Side-chain swaps in an antibody against Collinsella acylphosphatase

The target is an acylphosphatase from Collinsella, a small enzyme that hydrolyses acyl phosphates. The binder, an antibody Fv, is modelled on a site made of loops, helices and part of a strand.

Target sequence: MTPQTCVDEILSAGSTEDIIRVHVLFCGPVQGVGFRWNMQSFAEEAGVAGWVKNLPDGATVEAELEGTRIAVAQLIARMDAHYEQFDAWFPSRFEVGSWREVSLQHDTSFTVRR

Starting design: VH: QVQLQESGPGLVKPSETLSLTCTVSGFSLTNYFNHWVRQAPGKGLEWLGVINRNGSAIYNTPFTSRLTISVDTSKNQFSLKLSSVTAADTAVYYCARMYDKIIDHWGQGTLVTVSS VL: EIVLTQSPDFQSVTPKEKVTITCRASQSVKRYFHWYQQKPDQSPKLLIKHATALESGIPSRFSGSGSGTDFTLTINSLEAEDAATYYCQQIFNLPVTFGQGTKLEIK

Predicted complex (target, then binder):
Amino acid sequence: MTPQTCVDEILSAGSTEDIIRVHVLFCGPVQGVGFRWNMQSFAEEAGVAGWVKNLPDGATVEAELEGTRIAVAQLIARMDAHYEQFDAWFPSRFEVGSWREVSLQHDTSFTVRR
Amino acid sequence: QVQLQESGPGLVKPSETLSLTCTVSGFSLTNYFNHWVRQAPGKGLEWLGVINRNGSAIYNTPFTSRLTISVDTSKNQFSLKLSSVTAADTAVYYCARMYDKIIDHWGQGTLVTVSS
Amino acid sequence: EIVLTQSPDFQSVTPKEKVTITCRASQSVKRYFHWYQQKPDQSPKLLIKHATALESGIPSRFSGSGSGTDFTLTINSLEAEDAATYYCQQIFNLPVTFGQGTKLEIK
Repeated sequence: MTPQTCVDEILSAGSTEDIIRVHVLFCGPVQGVGFRWNMQSFAEEAGVAGWVKNLPDGATVEAELEGTRIAVAQLIARMDAHYEQFDAWFPSRFEVGSWREVSLQHDTSFTVRR
Repeated sequence: QVQLQESGPGLVKPSETLSLTCTVSGFSLTNYFNHWVRQAPGKGLEWLGVINRNGSAIYNTPFTSRLTISVDTSKNQFSLKLSSVTAADTAVYYCARMYDKIIDHWGQGTLVTVSS
Repeated sequence: EIVLTQSPDFQSVTPKEKVTITCRASQSVKRYFHWYQQKPDQSPKLLIKHATALESGIPSRFSGSGSGTDFTLTINSLEAEDAATYYCQQIFNLPVTFGQGTKLEIK
């Protein structure tokens, strides 16, 4: 699904102020391009906790994002906008392979996992 | 274990083409972006260009008419050609690899002198 | 093109002293900012990535701080082996640019 479809589905699933945690798979040319570090930076600004890591397949980034529903959705939207604007010298696009709501872990920071 | 090694002629005549090859080991070129950077004697670092994993390249503006960067993944090599050289192109030339917008490994460098 | 201006250009320092090198960008580079060390006749070596993260194998006396436009490299007890030229780098936008360098010598 497109990042925008993912954002719309997350927002329609409940109240914007609910505290949620989602598991997300990002697919495409998402490894080795600064994707995980960009997500950490944007998550810190948005108050979203959790983690992000590269999967061994070389093509998928896995994350868990915990925060308000609006903050989680906006984080994904900011990642989409970033790759259209800042990587124009090497245009790249990503898709969301899957997302699902998961149990809260009460994380207080956002980490890049190896 | 990760290594990059520049090779090519150390002396080039004015108006000719400077040609260098970077041979890599310990990683696959298909997983990284790769750069050429140069340093004139006693001067700072000057970025020349980058080649992405699929062979597309972007060059620093002053070099767009003279510079070609190319890759041969089957040989673990990428290369630089700089045409119409002058004494101002005398420098140590470095190849370097990038992951996540971090240049994390550099070759040892090779001095190219442009002199008649 | 984003210009990086380092300060100082040169510093002669006594071992065990604290050293601070600054770098200012002409516009925000967020965290796409790195520090390199270059010893005489050697290639540059990555010290600090993303403004603040220490590269693996680099001694803990090195640290980085800042974001946006103003960045600092700190050496908290200078050792003789730290005599080198230090470069800041941005990779937020192309072209990739470097500061002019800061040469450290040991008294």

The target's site includes the loop stretch Q31 to G34, helical R36, W37 and N38, strand residue N54, and an aromatic-rich group of H82, F86, W89 and F90. Binder residues are labelled heavy or light and numbered sequentially along each chain. Every structure and binding outcome here comes from prediction, not measurement.

Heavy R53, in CDR-H2, hydrogen-bonds to the backbone of target Q31. Is there any binding benefit from heavy R53Y?

Result: None, it is a predicted liability. Tyrosine cannot be placed reliably, and its rigid ring may be unable to reproduce arginine's bond.

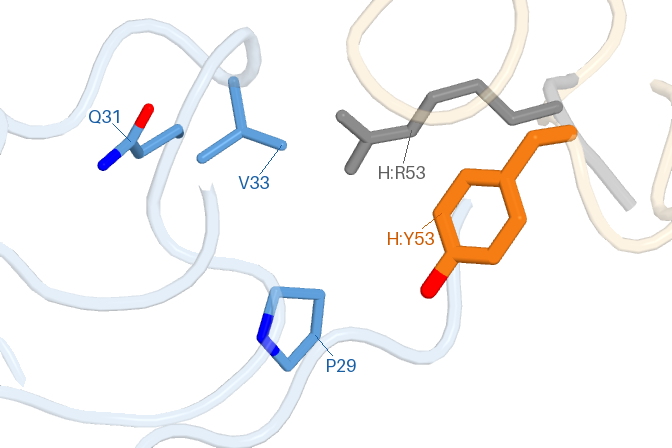
Heavy R53Y by target P29, Q31 and V33, with the old side chain gray, the new one orange and target residues blue. These views use one predicted model apiece and draw its polar contacts as dashes; the text follows the consensus of the predictions, so the two can differ.

Light R31, in CDR-L1, forms a salt bridge with target E44. Would light R31S bind better or worse than the best design so far?

Result: Worse; predicted binding drops. Serine cannot form a salt bridge, but its position is uncertain, so that loss need not be the cause.

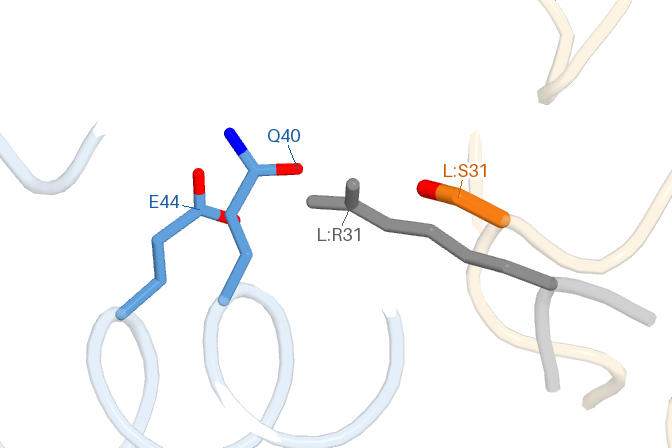
Light R31S beside target Q40 and E44.

Heavy F33 rests against target V33 and F90, while heavy Y99 lies on target G32 and hydrogen-bonds to N54. True or false: heavy F33Y/Y99W weakens binding?

Result: True, it is predicted to bind less well. No dependable structure emerges. Both swaps add bulk and could crowd the site, though neither can be blamed individually.

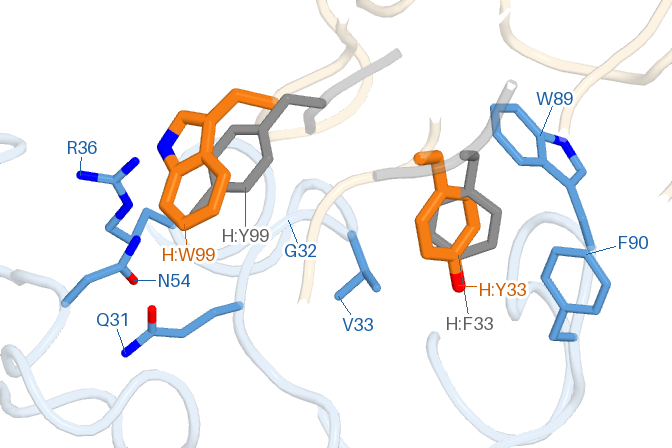
Heavy F33Y/Y99W among target G32, V33, N54 and F90.

Heavy R53Q puts a neutral amide in place of the arginine that bonds to target Q31. Does it make the antibody bind better?

Result: No, modelled binding is worse. The new contacts are unresolved. Glutamine and tyrosine can both donate hydrogen bonds, so arginine's reach or charge probably matters here.

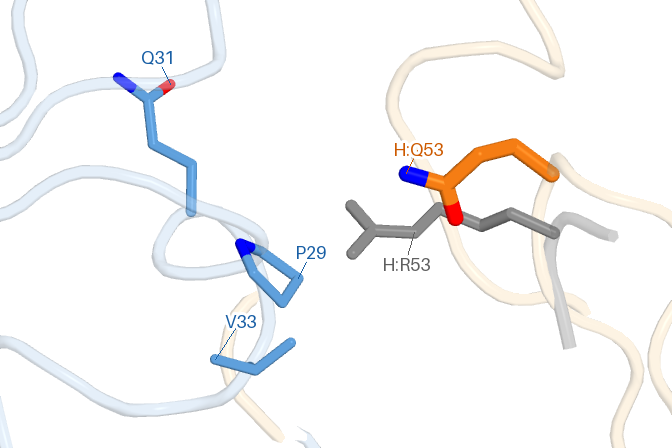
Heavy R53Q near target P29, Q31 and V33.

Light L94, in CDR-L3, leans on target W89. What is the verdict on light L94A: tighter, looser or the same?

Result: About the same, by prediction. Alanine still meets target W89, suggesting that a small nonpolar group is enough. The swap is not kept.

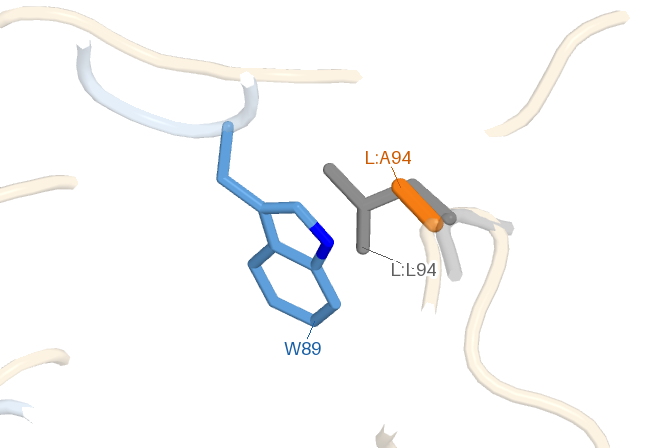
Light L94A next to target W89.

Heavy D100, in CDR-H3, hydrogen-bonds to the backbone of target G32, V33 and G34. It also forms a salt bridge with target R36 and both touches and hydrogen-bonds to W37. Does heavy D100E bring any benefit?

Result: None; computed binding suffers. Glutamate finds no settled position. It keeps the charge, but its extra methylene probably moves the carboxylate out of line with the loop's backbone amides.

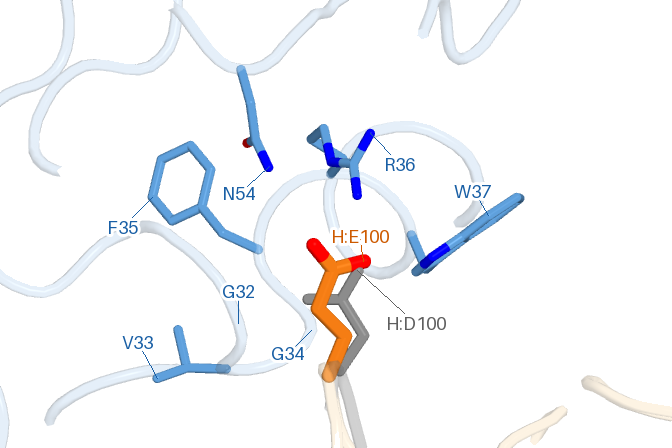
Heavy D100E laid onto the earlier design's pose, with target G32 to W37.

Light K30 only grazes target F42, and light H50, in CDR-L2, sits against target W37. Would light K30V/H50N bind better or worse?

Result: Worse; binding is expected to drop. The arrangement is uncertain. Losing histidine's ring against the tryptophan is a plausible cause, but the two swaps are not separated.

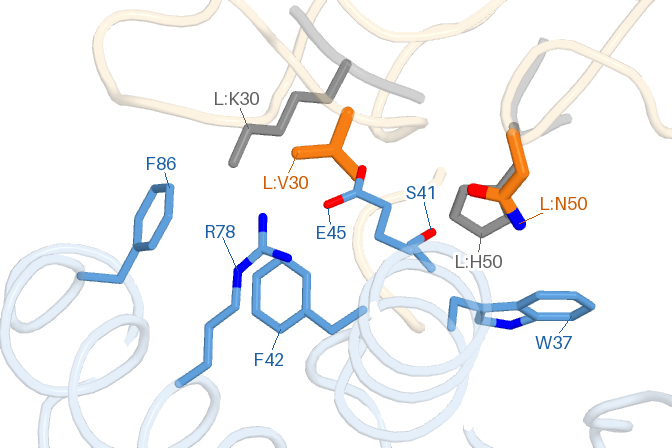
Light K30V/H50N with target W37, S41 and F42.

Heavy D100 grips the target loop at G32 to G34, and heavy K101 lies along target W89. True or false: with heavy D100W/K101V, the antibody no longer binds as well?

Result: True, predicted binding is weaker. Neither residue can be located with confidence. Tryptophan lacks the carboxylate and is probably too large for this niche, although valine may contribute.

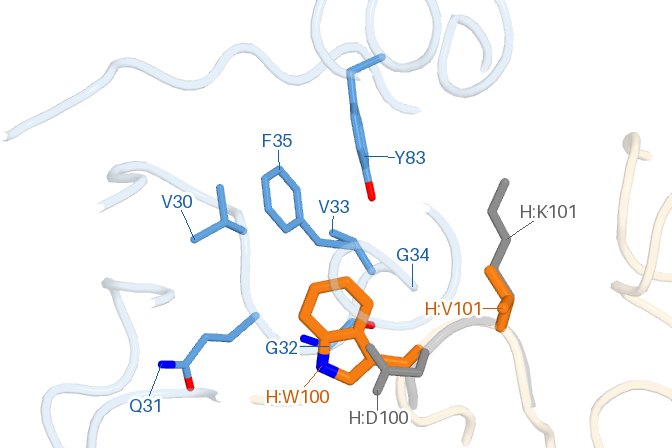
Heavy D100W/K101V laid onto the earlier design's pose, with target V30 to F35 and Y83.

Heavy N52, in CDR-H2, presses against target F90. Does heavy N52L improve binding?

Result: Yes, predicted binding goes up, and this variant becomes the best design so far. Leucine only brushes target A88. Elsewhere, light K49 and A53 gain contact with target W37, while heavy F33 loses its packing with target V33 and heavy I58 with target W89. A nonpolar residue may suit these aromatic surroundings, but leucine's own contacts do not explain the gain.

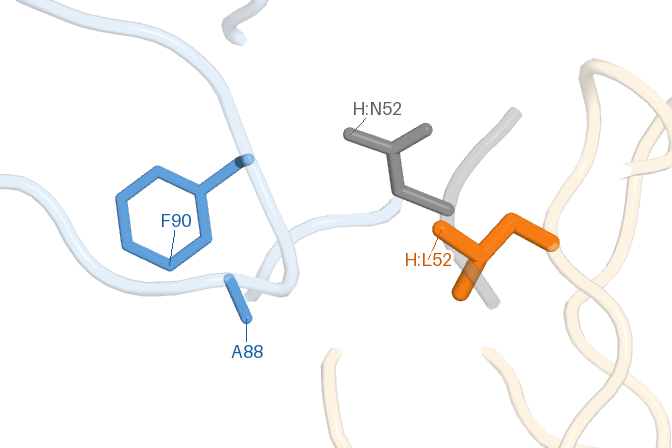
Heavy N52L beside target A88 and F90.

With heavy N52L carried forward, heavy Y99S replaces the tyrosine that covers target G32 and bonds to N54. Is binding tighter, looser or the same?

Result: Much looser, as modelled. There is no trustworthy structure, but serine is presumably too short to do either job. Glycine leaves the target backbone exposed, which suits a flat ring.

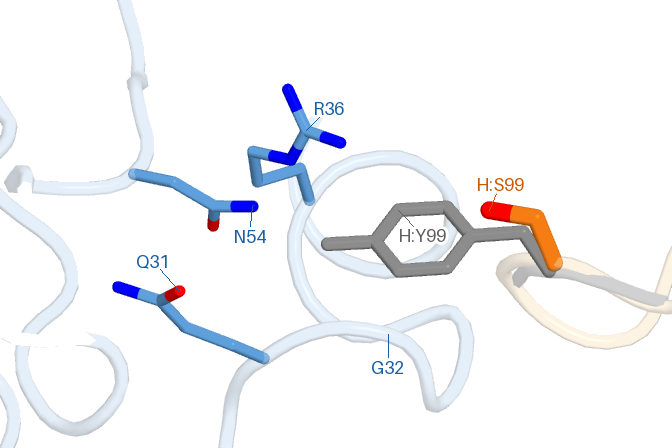
Heavy Y99S laid onto the earlier design's pose, with target Q31, G32, R36 and N54.

Heavy F33 now just skims target G32 and W89, and light N93 also has a faint contact with that tryptophan. Is there any benefit from heavy F33Q/light N93S?

Result: None, the pair is a predicted liability. Glutamine grazes target G32, and serine makes no lasting contact. Removing a ring from a nonpolar area may be the cost.

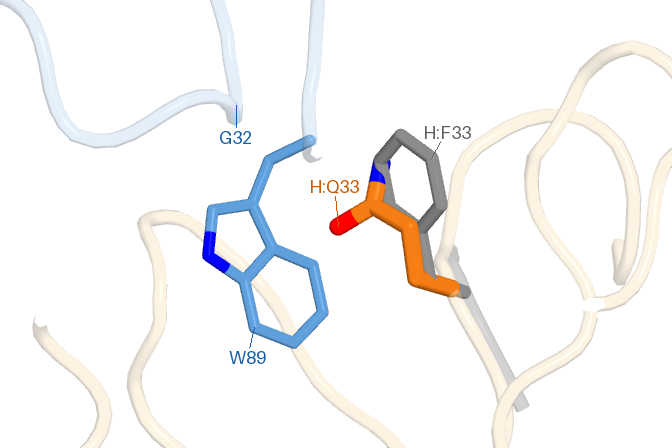
Heavy F33Q with target G32 and W89.

Light R31 still pairs with target E44. Would light R31N bind better or worse than the best design so far?

Result: Neither; the prediction is about the same, and arginine stays. Asparagine brushes target W37 and S41. Heavy F33 regains target V33 and heavy L52 meets target W89, while light K49 and A53 leave target W37. The salt bridge seems dispensable here, perhaps because the shifted packing compensates.

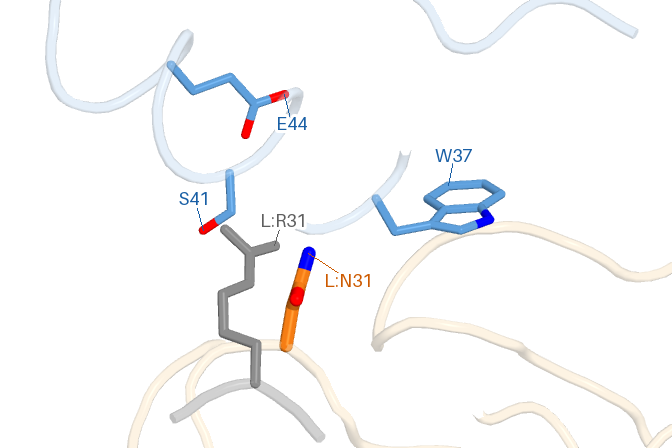
Light R31N near target W37, S41 and E44.

Heavy F33Q now comes alone, replacing the ring that skims target G32 and W89. True or false: this variant binds less well?

Result: True, and the predicted loss is large. The complex has no reliable pose, so the ring seems more important than its faint contacts imply. The milder loss alongside light N93S suggests some compensation, which the contacts do not explain.

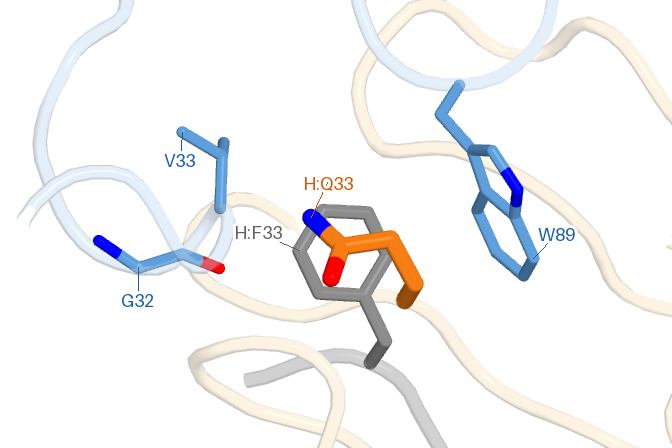
Heavy F33Q beside target G32, V33 and W89.

In the best design so far, light K30 hydrogen-bonds to target H82, and light Y32 to target N38 and H82. Does light K30E/Y32P improve binding?

Result: Yes, computed binding rises, and both swaps are carried forward. Glutamate scarcely reaches target H82, and proline has no stable contact. With those hydrogen bonds gone, the contacts do not account for the gain, and neither swap earns the credit alone.

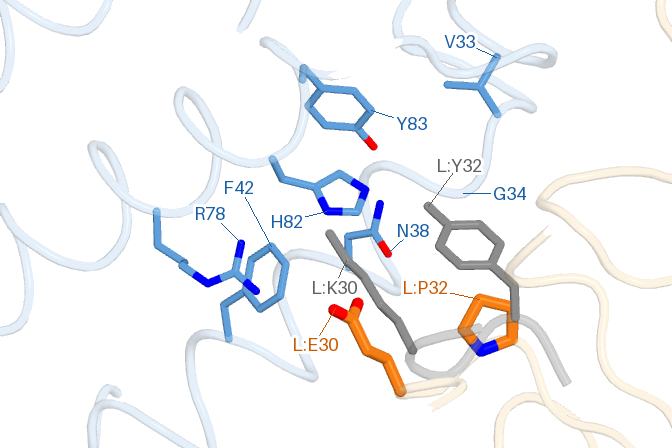
Light K30E/Y32P with target N38, F42, R78 and H82.

Heavy K101 now forms a salt bridge with target D87 and lies on W89, while heavy I102 grazes target W37. Is heavy K101H/I102M tighter, looser or the same?

Result: Looser, by prediction. Histidine keeps the contact with target W89, and methionine still only grazes target W37. A likely reason is that the salt bridge goes without any new packing to replace it.

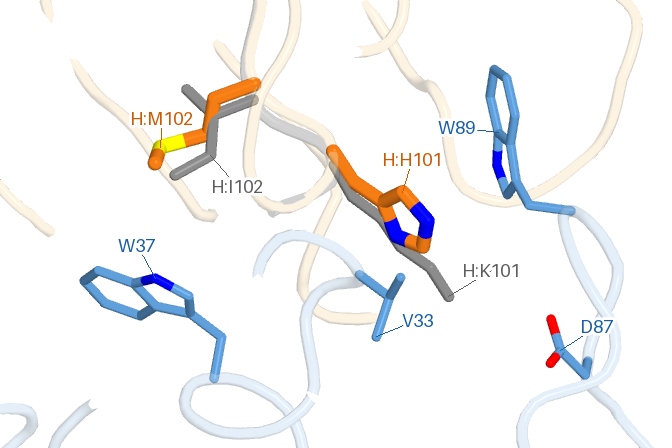
Heavy K101H/I102M among target V33, W37, D87 and W89.

Heavy Y99 hydrogen-bonds to target G32 and N54, and heavy D100 holds the target's loop backbone and R36. Does heavy Y99K/D100I offer any benefit?

Result: None, it is a severe predicted liability. No clear pose emerges. The ring and carboxylate both disappear, and isoleucine's side chain cannot accept hydrogen bonds, which probably unravels the polar network.

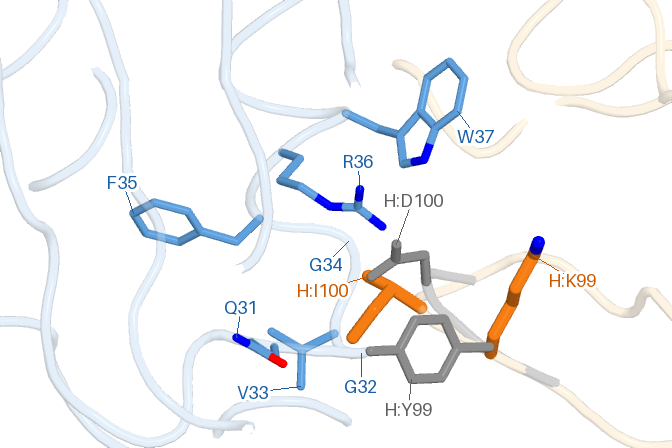
Heavy Y99K/D100I laid onto the earlier design's pose, with target Q31 to W37.

Heavy F33, in CDR-H1, currently rests on target V33. Would heavy F33R bind better or worse?

Result: Far worse; modelled binding drops sharply. Arginine's placement is unresolved. Taken with the glutamine variants, this suggests that a flexible polar side chain is a poor substitute for a ring on this nonpolar surface.

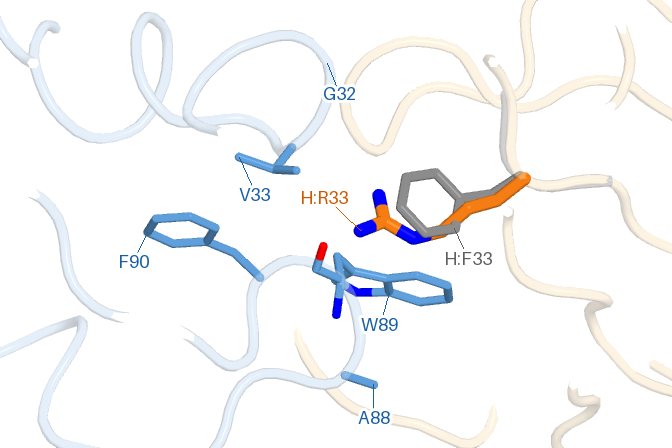
Heavy F33R laid onto the earlier design's pose, with target V33, W89 and F90.

Heavy K101 pairs with target D87 and touches W89, while light P32 has no lasting contact. True or false: heavy K101F/light P32Y binds less well than the best design so far?

Result: False; it is predicted to bind far better, and both swaps are kept. Phenylalanine gives up the salt bridge and nestles among target V33, F86, W89 and F90. The restored tyrosine hydrogen-bonds to target N38 and H82 and lies against H82 and F86. Light F92 gains target Q85 and F86, while light K49 and A53 lose target W37. Filling the hydrophobic cluster and bonding to its rim may both help, but their shares are unknown.

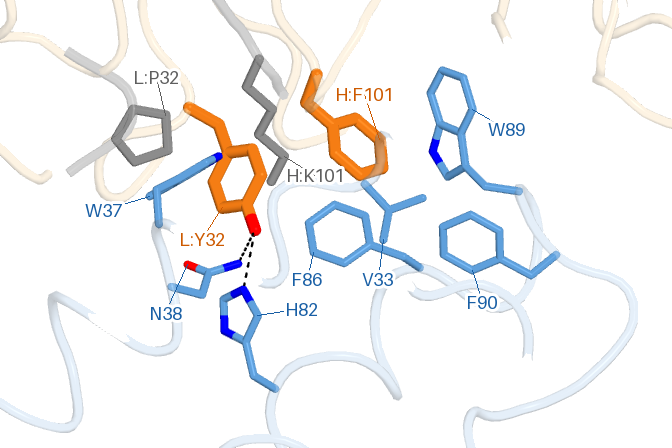
Heavy K101F/light P32Y with target V33, N38, H82, F86, W89 and F90.

This last variant is the overall best, with predicted binding far better than that of the start. It carries heavy N52L/K101F and light K30E, with light Y32 back in place.

Final design: VH: QVQLQESGPGLVKPSETLSLTCTVSGFSLTNYFNHWVRQAPGKGLEWLGVILRNGSAIYNTPFTSRLTISVDTSKNQFSLKLSSVTAADTAVYYCARMYDFIIDHWGQGTLVTVSS VL: EIVLTQSPDFQSVTPKEKVTITCRASQSVERYFHWYQQKPDQSPKLLIKHATALESGIPSRFSGSGSGTDFTLTINSLEAEDAATYYCQQIFNLPVTFGQGTKLEIK

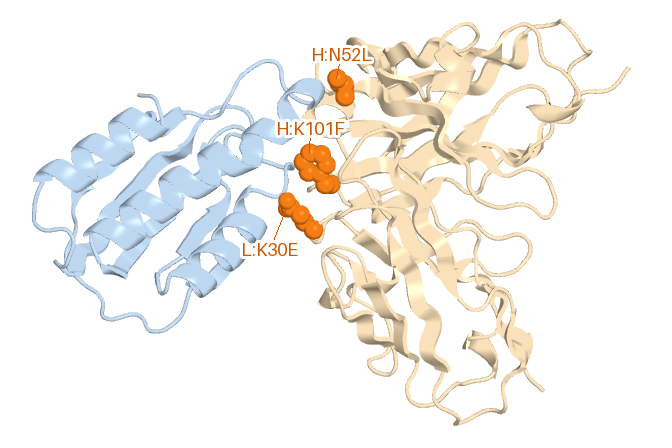
The whole final complex, with the target pale blue, the binder pale orange and the side chains that differ from the start as orange spheres.

The predictions favor a binder with a precise polar grip on the target loop from Q31 to G34. That means a short carboxylate at heavy D100 for the loop backbone and target R36, a hydroxyl-bearing ring at heavy Y99 for target G32 and N54, and a long hydrogen-bond donor at heavy R53 for target Q31.

They also favor nonpolar cover for target V33, F86, W89 and F90, supplied by rings at heavy F33, heavy F101 and light F92 and by leucine at heavy L52. Heavy V50 and M98 and light I91 and L94 complete the packing around target W89. Light Y32 offers a ring and hydroxyl to target H82 and N38, and light H50 a ring to target W37. Light L94 tolerates alanine, and light R31 tolerates asparagine, though serine fares worse in the starting design.

The swaps to avoid, on these predictions, are those that lengthen or remove the heavy D100 carboxylate, shrink heavy Y99, replace heavy R53, or put a polar or charged side chain at heavy F33.